# A Nanobody on a Mixed Greasy and Charged Surface

Some binding sites are uniformly oily and others are plainly charged. This one, on a bacterial protein of the uracil-DNA glycosylase superfamily, is both. Isoleucines from helices and loops form nonpolar patches, while lysines, arginines and acidic residues lie close by. A binder must cover the patches with nonpolar side chains without stranding charge there, and must still satisfy the polar groups around them.

Target, uracil-DNA glycosylase superfamily protein: MKTIEEKENELFTLWESEFEKNGDSGFCRDGLIFNGALYNEDQNRHSGNQEEIWSKAKRKIVFFMKEANDNEGEDYREWWLYARTGKMFFRMIYSWLNGLTIVGPDSRIPSMIAELDKSIPLCIVNAKKKSGGSFANYNEIYDHVNRYKDFLRQQLDIYSPNIIVCGGSRKMADIAKALYGDVIDFVKMEGSNWIWYSVEKKLILIDSYHPSAPGITNEEKYDTLIEHFQKFLRLNKFDL

Starting nanobody, the first template: EVQLVESGGGLVQAGGSLRLSCVASGIPISLLPLAWYRQPPGNERDWVATIVAKNTFYADSVKGRFTVSRDNAKNTLYLQMNSLEPEDTATYYCWDALFHIWGQGTLVTVSS

Backbone model:
């Protein structure tokens, strides 16, 4: 049986070939983060148990983002562990990851933990595999998604997610809905503009702030997302 | 295979103390976000406390009286329960937040 990494690499090889055919360049691989450097301090940044943990994890959480910034041709499955852990973007993702993993329907909402816990697997998927600048061009992102949507859908299928956190306004949630549009008719959670779900697929989409969104505190970004998720848990639509 | 096994329950007088243990097997306990839950007789399970890495969180009803901790060398999660009240009478379960595995439970009875 193929590992997640083998499936990712096979898909990316085909996708990179289609990039070249279309005149695109600078393909950035992403997905399930290699956690070897978090455990195996001695030498090996790659090897780890992220796939074993992922396969058994009750809540398979994917962060679905627009694009990488300013770093063409990188493999973000490795790079994120070393270069960017201190930035607001990643601290917000770690906070959401920790909160989404541990909150229960009747538990107190946990305080923010803005650091990557070695035990919790991290999966980040950019909709556009070519890096962009610091200001998003959503027409360009939509064009890339439309061109490569079958690849992007296949990538998401590798992970079999329960939760997709769409970071970057309604636009990212609309993209995620469209990627599943022929197989899922998402239901909007009553009383929330944040959550859409499918009982059949045991999948929710969370329409969240961009991690670096200005004009709102990190605590408010965190609390709001976890509160909406906890509300969904209380509905008990499926086991999460 | 990950398994969780609780122990340390028993009968204690109000005002007393107990320490519960939860031994994990199949994975280092340092790799698990862990919680204690309790189920009072005839009632639903209630959340008690959670530990993720070095961070701990408590239900309001036990805050200041209970302490969750772990010993990585013994692969064991602890719940130190002080100033016990009859309302703390329950079966106590440990639970991991990643795999949603429950232990079998350990009964705590607090007599008035």
């Amino acid at each position: 049986m193929k590992t997640i990494e083998e499936k990712e690499n096979e898909l990316f090889t085909l996708w990179e070939s289609e990039f070249e055919k279309n005149g695109d360049s600078g393909f950035c691989r992403d997905g399930l983060i290699f956690n070897g450097a978090l455990y195996n301090e001695d030498q090996n940044r790659h090897s780890g148990n992220q796939e074993e943990i992922w396969s058994k994890a009750k809540r398979k959480i994917v962060f679905f983002m627009k694009e990488a910034n300013d770093n063409e041709g990188e493999d973000y499955r490795e790079w994120w562990l070393y270069a960017r852990t201190g930035k607001m973007f990643f601290r917000m993702i770690y906070s959401w990851l920790n909160g989404l993993t541990i909150v229960g329907p009747d538990s107190r909402i946990p305080s923010m933990i803005a650091e990557l816990d070695k035990s919790i697997p991290l999966c980040i998927v950019n909709a556009k595999k070519k890096s962009g600048g610091s200001f998003a061009n959503y027409n360009e992102i939509y064009d890339h998604v439309n061109r490569y949507k079958d690849f992007l859908r296949q990538q998401l299928d590798i992970y079999s997610p329960n939760i997709i956190v769409c970071g970057g306004s309604r636009k990212m949630a609309d993209i995620a809905k469209a990627l599943y549009g022929d197989v899922i008719d998402f239901v909007k959670m009553e009383g929330s503009n944040w959550i859409w779900y499918s009982v059949e697929k045991k999948l929710i989409l969370i329409d969240s702030y961009h991690p670096s969104a200005p004009g709102i505190t990190n605590e408010e970004k965190y609390d709001t997302l976890i509160e909406h998720f906890q509300k969904f848990l209380r509905l008990n639509k499926f086991d999460l | 295979e990950v398994q969780l096994v609780e122990s340390g329950g028993g009968l204690v007088q109000a005002g007393g103390s107990l320490r519960l243990s939860c031994v994990a097997s199949g994975i280092p306990i340092s790799l698990l976000p862990l919680a204690w839950y309790r189920q009072p007789p005839g009632n639903e399970r209630d959340w008690v406390a959670t530990i993720v890495a070095k961070n701990t969180f408590y239900a309001d009803s036990v805050k200041g009286r209970f302490t969750v901790s772990r010993d990585n060398a013994k692969n064991t999660l602890y719940l130190q329960m002080n100033s016990l009240e009859p309302e703390d009478t329950a079966t106590y379960y440990c639970w991991d937040a990643l795999f949603h595995i429950w232990g079998q439970g350990t009964l705590v009875t607090v007599s008035s």

Residue numbers simply count along each chain as shown. Structures and outcomes alike were computed, not measured.

## CDR3 and CDR2 at the outset

In the starting model, the binder's L98, in CDR3, paired backbone to backbone with target K58 and packed against target S119 and I120. Its neighbor F99 lay against target I53, K56 and A57. The first variant carried two mutations, L98→H and F99→L, and was predicted to bind worse than the template. The model no longer placed either residue dependably. A likely reason is that the pair gave up nonpolar and aromatic surface, though the two effects cannot be separated. The template stayed unchanged.

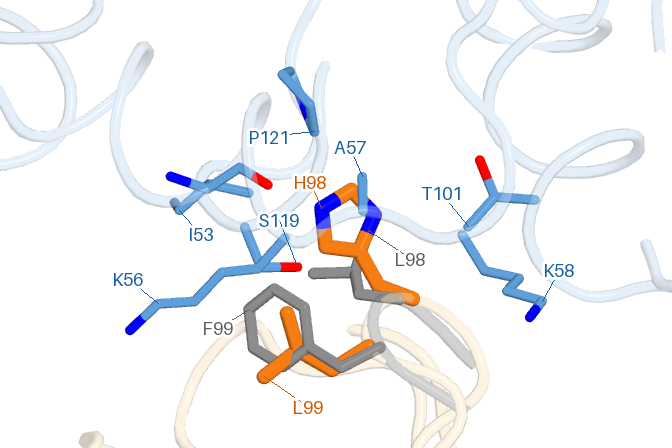
L98→H and F99→L in CDR3, with old side chains gray, new ones orange, and target residues including I53, K56, A57 and K58 blue. The close-ups each come from a single predicted structure, whose polar contacts are dashed; some don't hold up in repeat predictions, and the text doesn't count them.

The next variant moved to CDR2 with K54→R. It ranked level with the template and was not adopted. The binder's K54 had made no lasting contact, whereas R54 formed a modelled salt bridge with target E115. Both side chains are positively charged, so the swap may have changed too little to matter.

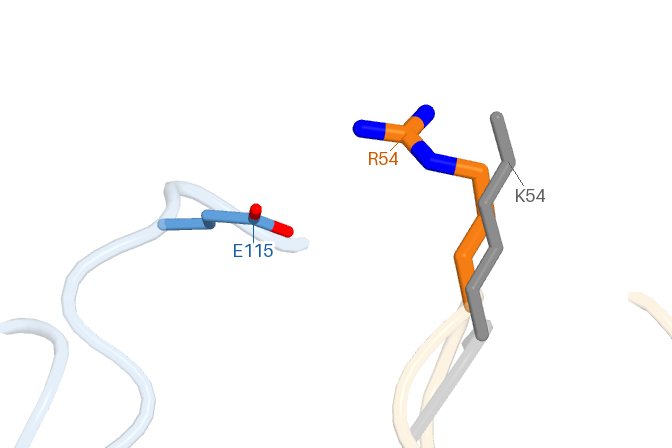
K54→R in CDR2, shown beside target E115.

W95→F, at the base of CDR3, was computed to be favorable, and F95 entered the template. Neither the old tryptophan nor the new phenylalanine touched the target, and the binder's L98 even lost its packing on target S119. The contacts therefore do not explain the gain.

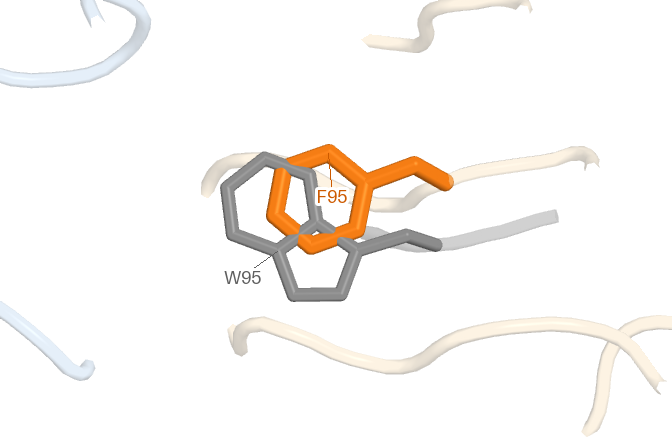
W95→F in CDR3, where no target residue is close enough to be drawn.

## CDR1 beside the isoleucines

The binder's P33, in CDR1, packed on target I102 and I120. The variant P33→G scored far below the template, which was kept. No reliable position was modelled for G33. Glycine has no side chain to cover the two isoleucines, which probably accounts for much of the predicted loss.

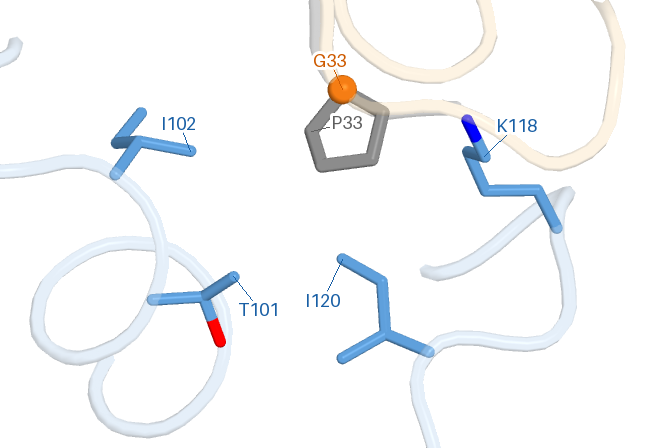
P33→G in CDR1, with target T101, I102, K118 and I120.

L31→N, also in CDR1, had a neutral predicted effect, and L31 was retained. The leucine had only grazed target N49 and S119. The asparagine packed on S119 and gave it a backbone hydrogen bond, yet this apparent improvement did not register in the ranking. The contacts offer no clear reason why.

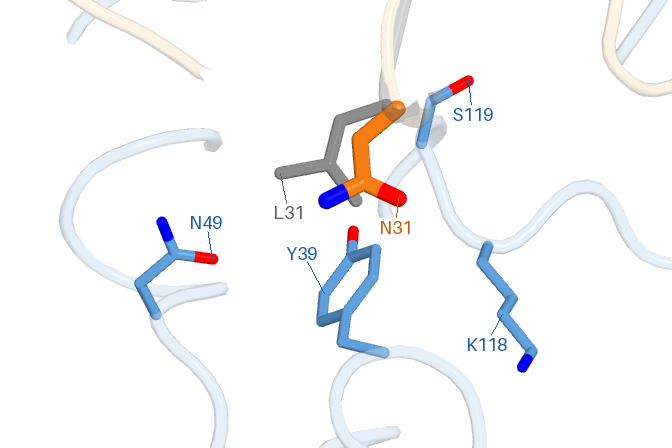
L31→N in CDR1, with target Y39, N49, K118 and S119.

One position earlier, S30→D was predicted to bind about as well as the template and was set aside. Neither serine nor aspartate reached the target, which fits the absence of any clear effect from the added negative charge.

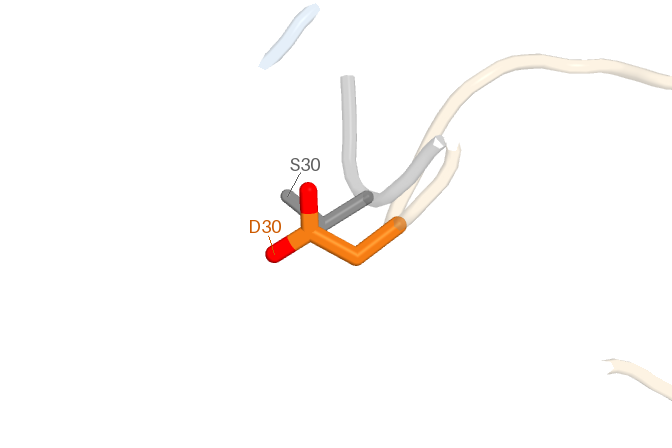
S30→D in CDR1, where no target residue is close enough to be drawn.

## CDR2 over I102 and I113

The following variant paired I29→T in CDR1 with V52→L in CDR2. It ranked higher than the template, and both mutations were carried forward. Residue 29 touched nothing on the target before or after. At position 52, the binder's valine had packed on target I102 and I113; the longer leucine kept both and added N98 and D117. Greater nonpolar reach at 52 is a plausible source of the gain, but the variant does not isolate it from I29→T.

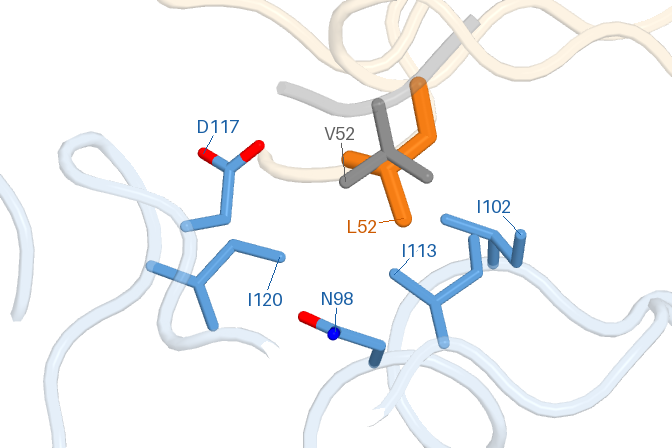
V52→L in CDR2, with target N98, I102, I113, D117 and I120.

Two mutations facing target I102 came next: P33→R in CDR1 and A97→Q in CDR3. Together they were computed to be strongly unfavorable, and the template was left alone. Both original residues had packed on I102, and neither replacement was placed with confidence. Putting a charged and a polar side chain against an isoleucine probably costs more than it returns, although the share of each mutation is unknown.

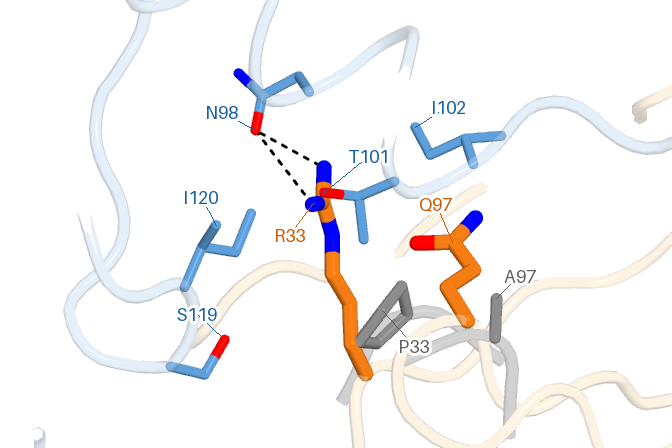
P33→R and A97→Q, with target N98, T101, I102, S119 and I120.

K54→R was then tried again, now on the template with T29 and L52. This time the predicted effect was strongly negative, and K54 stayed. The new arginine only brushed target D117, while the binder's P33 lost its packing on target I102. That lost nonpolar contact may contribute, but it hardly seems enough to explain so large a drop.

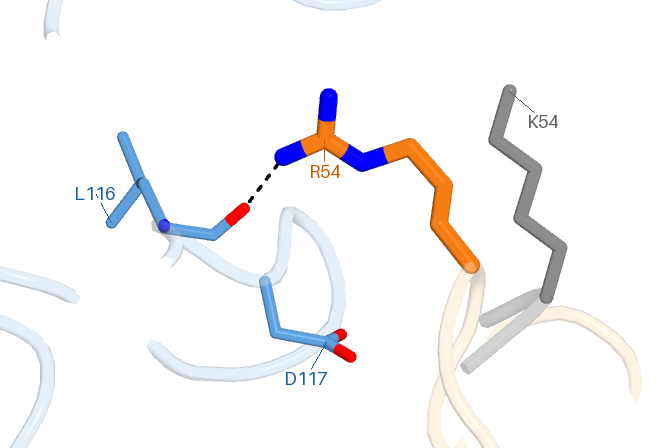
K54→R in CDR2 on the later template, with target L116 and D117.

## CDR1 and CDR2 around S119

L31→N returned in company with L32→S, both in CDR1. The pair was predicted to bind far better than the template and was adopted. The direct contacts at these positions did not improve: L31 lost its backbone hydrogen bond to target S119, N31 only skimmed D117 and S119, and S32 touched nothing. The gains lay nearby, where the binder's P28 packed on target E52, and T29 packed on I53 and hydrogen-bonded to S119. Replacing two greasy side chains with polar ones may have suited this more polar edge. L31→N alone had been neutral, but on an earlier template, so the credit belongs to the pair.

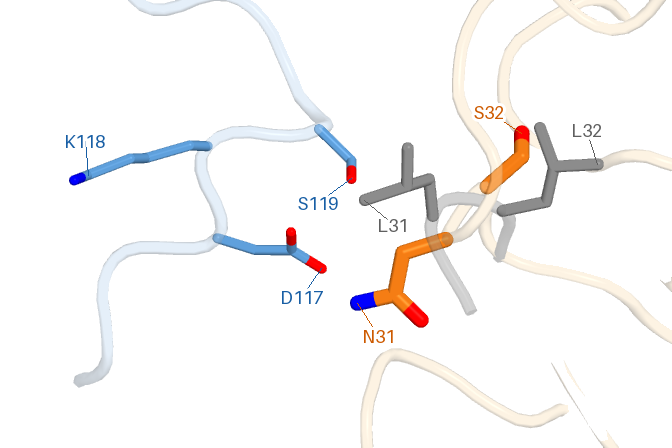
L31→N and L32→S in CDR1, with target D117, K118 and S119.

With N31 and S32 in place, K54→R was tested once more and ranked lower than the template, so the lysine remained. Neither side chain held a lasting target contact. The binder's L52 lost its packing on target I120, a small change that gives only a partial clue.

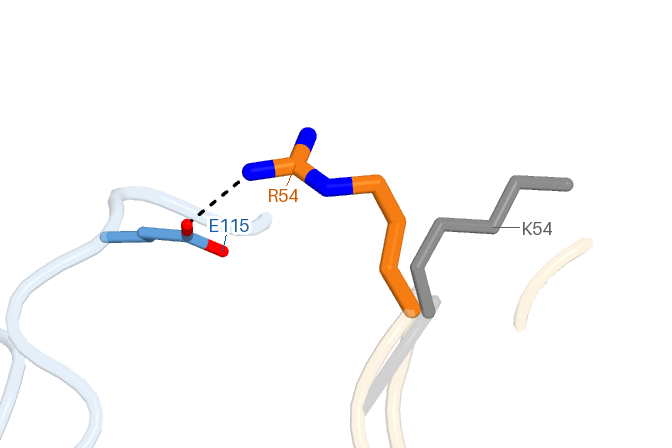
K54→R in CDR2 on the template with N31 and S32, near target E115.

## CDR3 against the helix and its loop

F99→I, in CDR3, scored far below the template and was rejected. F99 had packed on target I53, K56 and A57; I99 kept only K56. The whole binder shifted, gaining some contacts in CDR2 but losing those of P28 and T29 with target E52, I53 and S119. Isoleucine is nonpolar too, so the missing aromatic ring is the likelier problem.

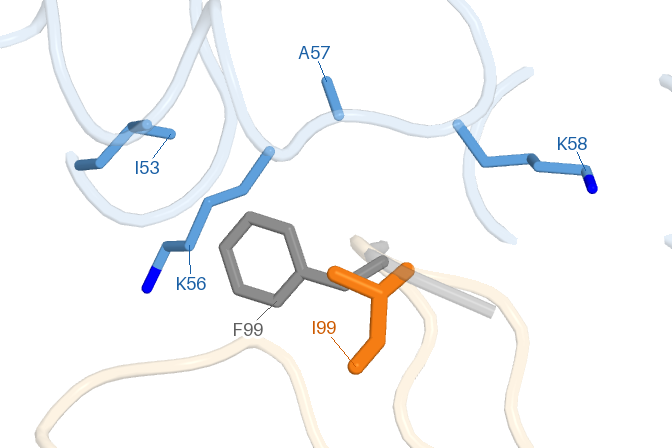
F99→I in CDR3, with target I53, K56, A57 and K58.

Two positions back, A97→G was predicted to bind far worse, and A97 was kept. The alanine had packed on target I102, whereas G97 had no dependable modelled position. Losing even a methyl group's nonpolar cover may matter here.

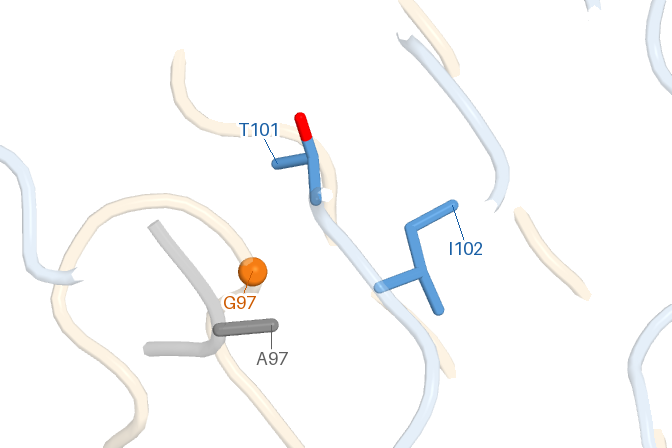
A97→G in CDR3, with target T101 and I102.

At the same position, A97→W ranked higher than the template and was accepted. W97 kept the packing on target I102 and extended it to T101, V103 and G104. Elsewhere, the backbones of the binder's N31 and Y58 gained hydrogen bonds to target S119 and R108. The broad, largely nonpolar ring system probably helped by covering more of the surface.

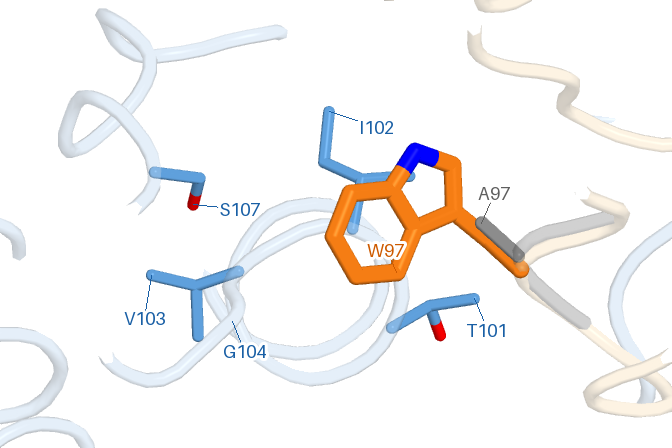
A97→W in CDR3, with target T101, I102, V103, G104 and S107.

## The assembled interface

The last template was the best design overall, predicted to bind far better than the starting nanobody. It carried I29→T, L31→N, L32→S, V52→L, W95→F and A97→W.

Final nanobody: EVQLVESGGGLVQAGGSLRLSCVASGIPTSNSPLAWYRQPPGNERDWVATILAKNTFYADSVKGRFTVSRDNAKNTLYLQMNSLEPEDTATYYCFDWLFHIWGQGTLVTVSS

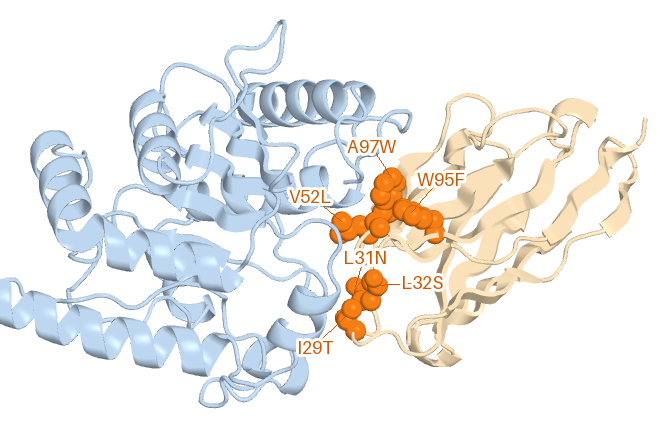
The whole final complex, with the target pale blue, the binder pale orange, and side chains that differ from the start as orange spheres.

## What this target wants from a binder

The predictions favor nonpolar cover over target I102. Binder position 97 gives the clearest case: tryptophan outranked alanine, glycine fell far behind, and glutamine failed in company with P33→R. Proline is favored at 33, where glycine did badly alone and arginine did badly alongside A97→Q. Leucine at 52 suits the groove between I102 and I113, though it arrived with I29→T.

Position 99 calls for an aromatic residue against target I53, K56 and A57. Isoleucine failed there alone, and leucine failed together with L98→H. Keeping L98 is prudent, but that shared test does not prove its worth.

Near target S119, the polar pair N31 and S32 is favored, with T29 contributing contacts in the final model. Phenylalanine at 95 is also favored, for reasons the interface does not reveal. S30 appears tolerant, at least of aspartate.

The main things to avoid are lost side-chain bulk at 33 or 97, and polar or charged groups pressed against I102. K54 is best left as lysine: arginine ranged from neutral to far worse as the template changed, even with acidic target residues nearby. A plausible new salt bridge is not, by itself, a reason to expect tighter binding.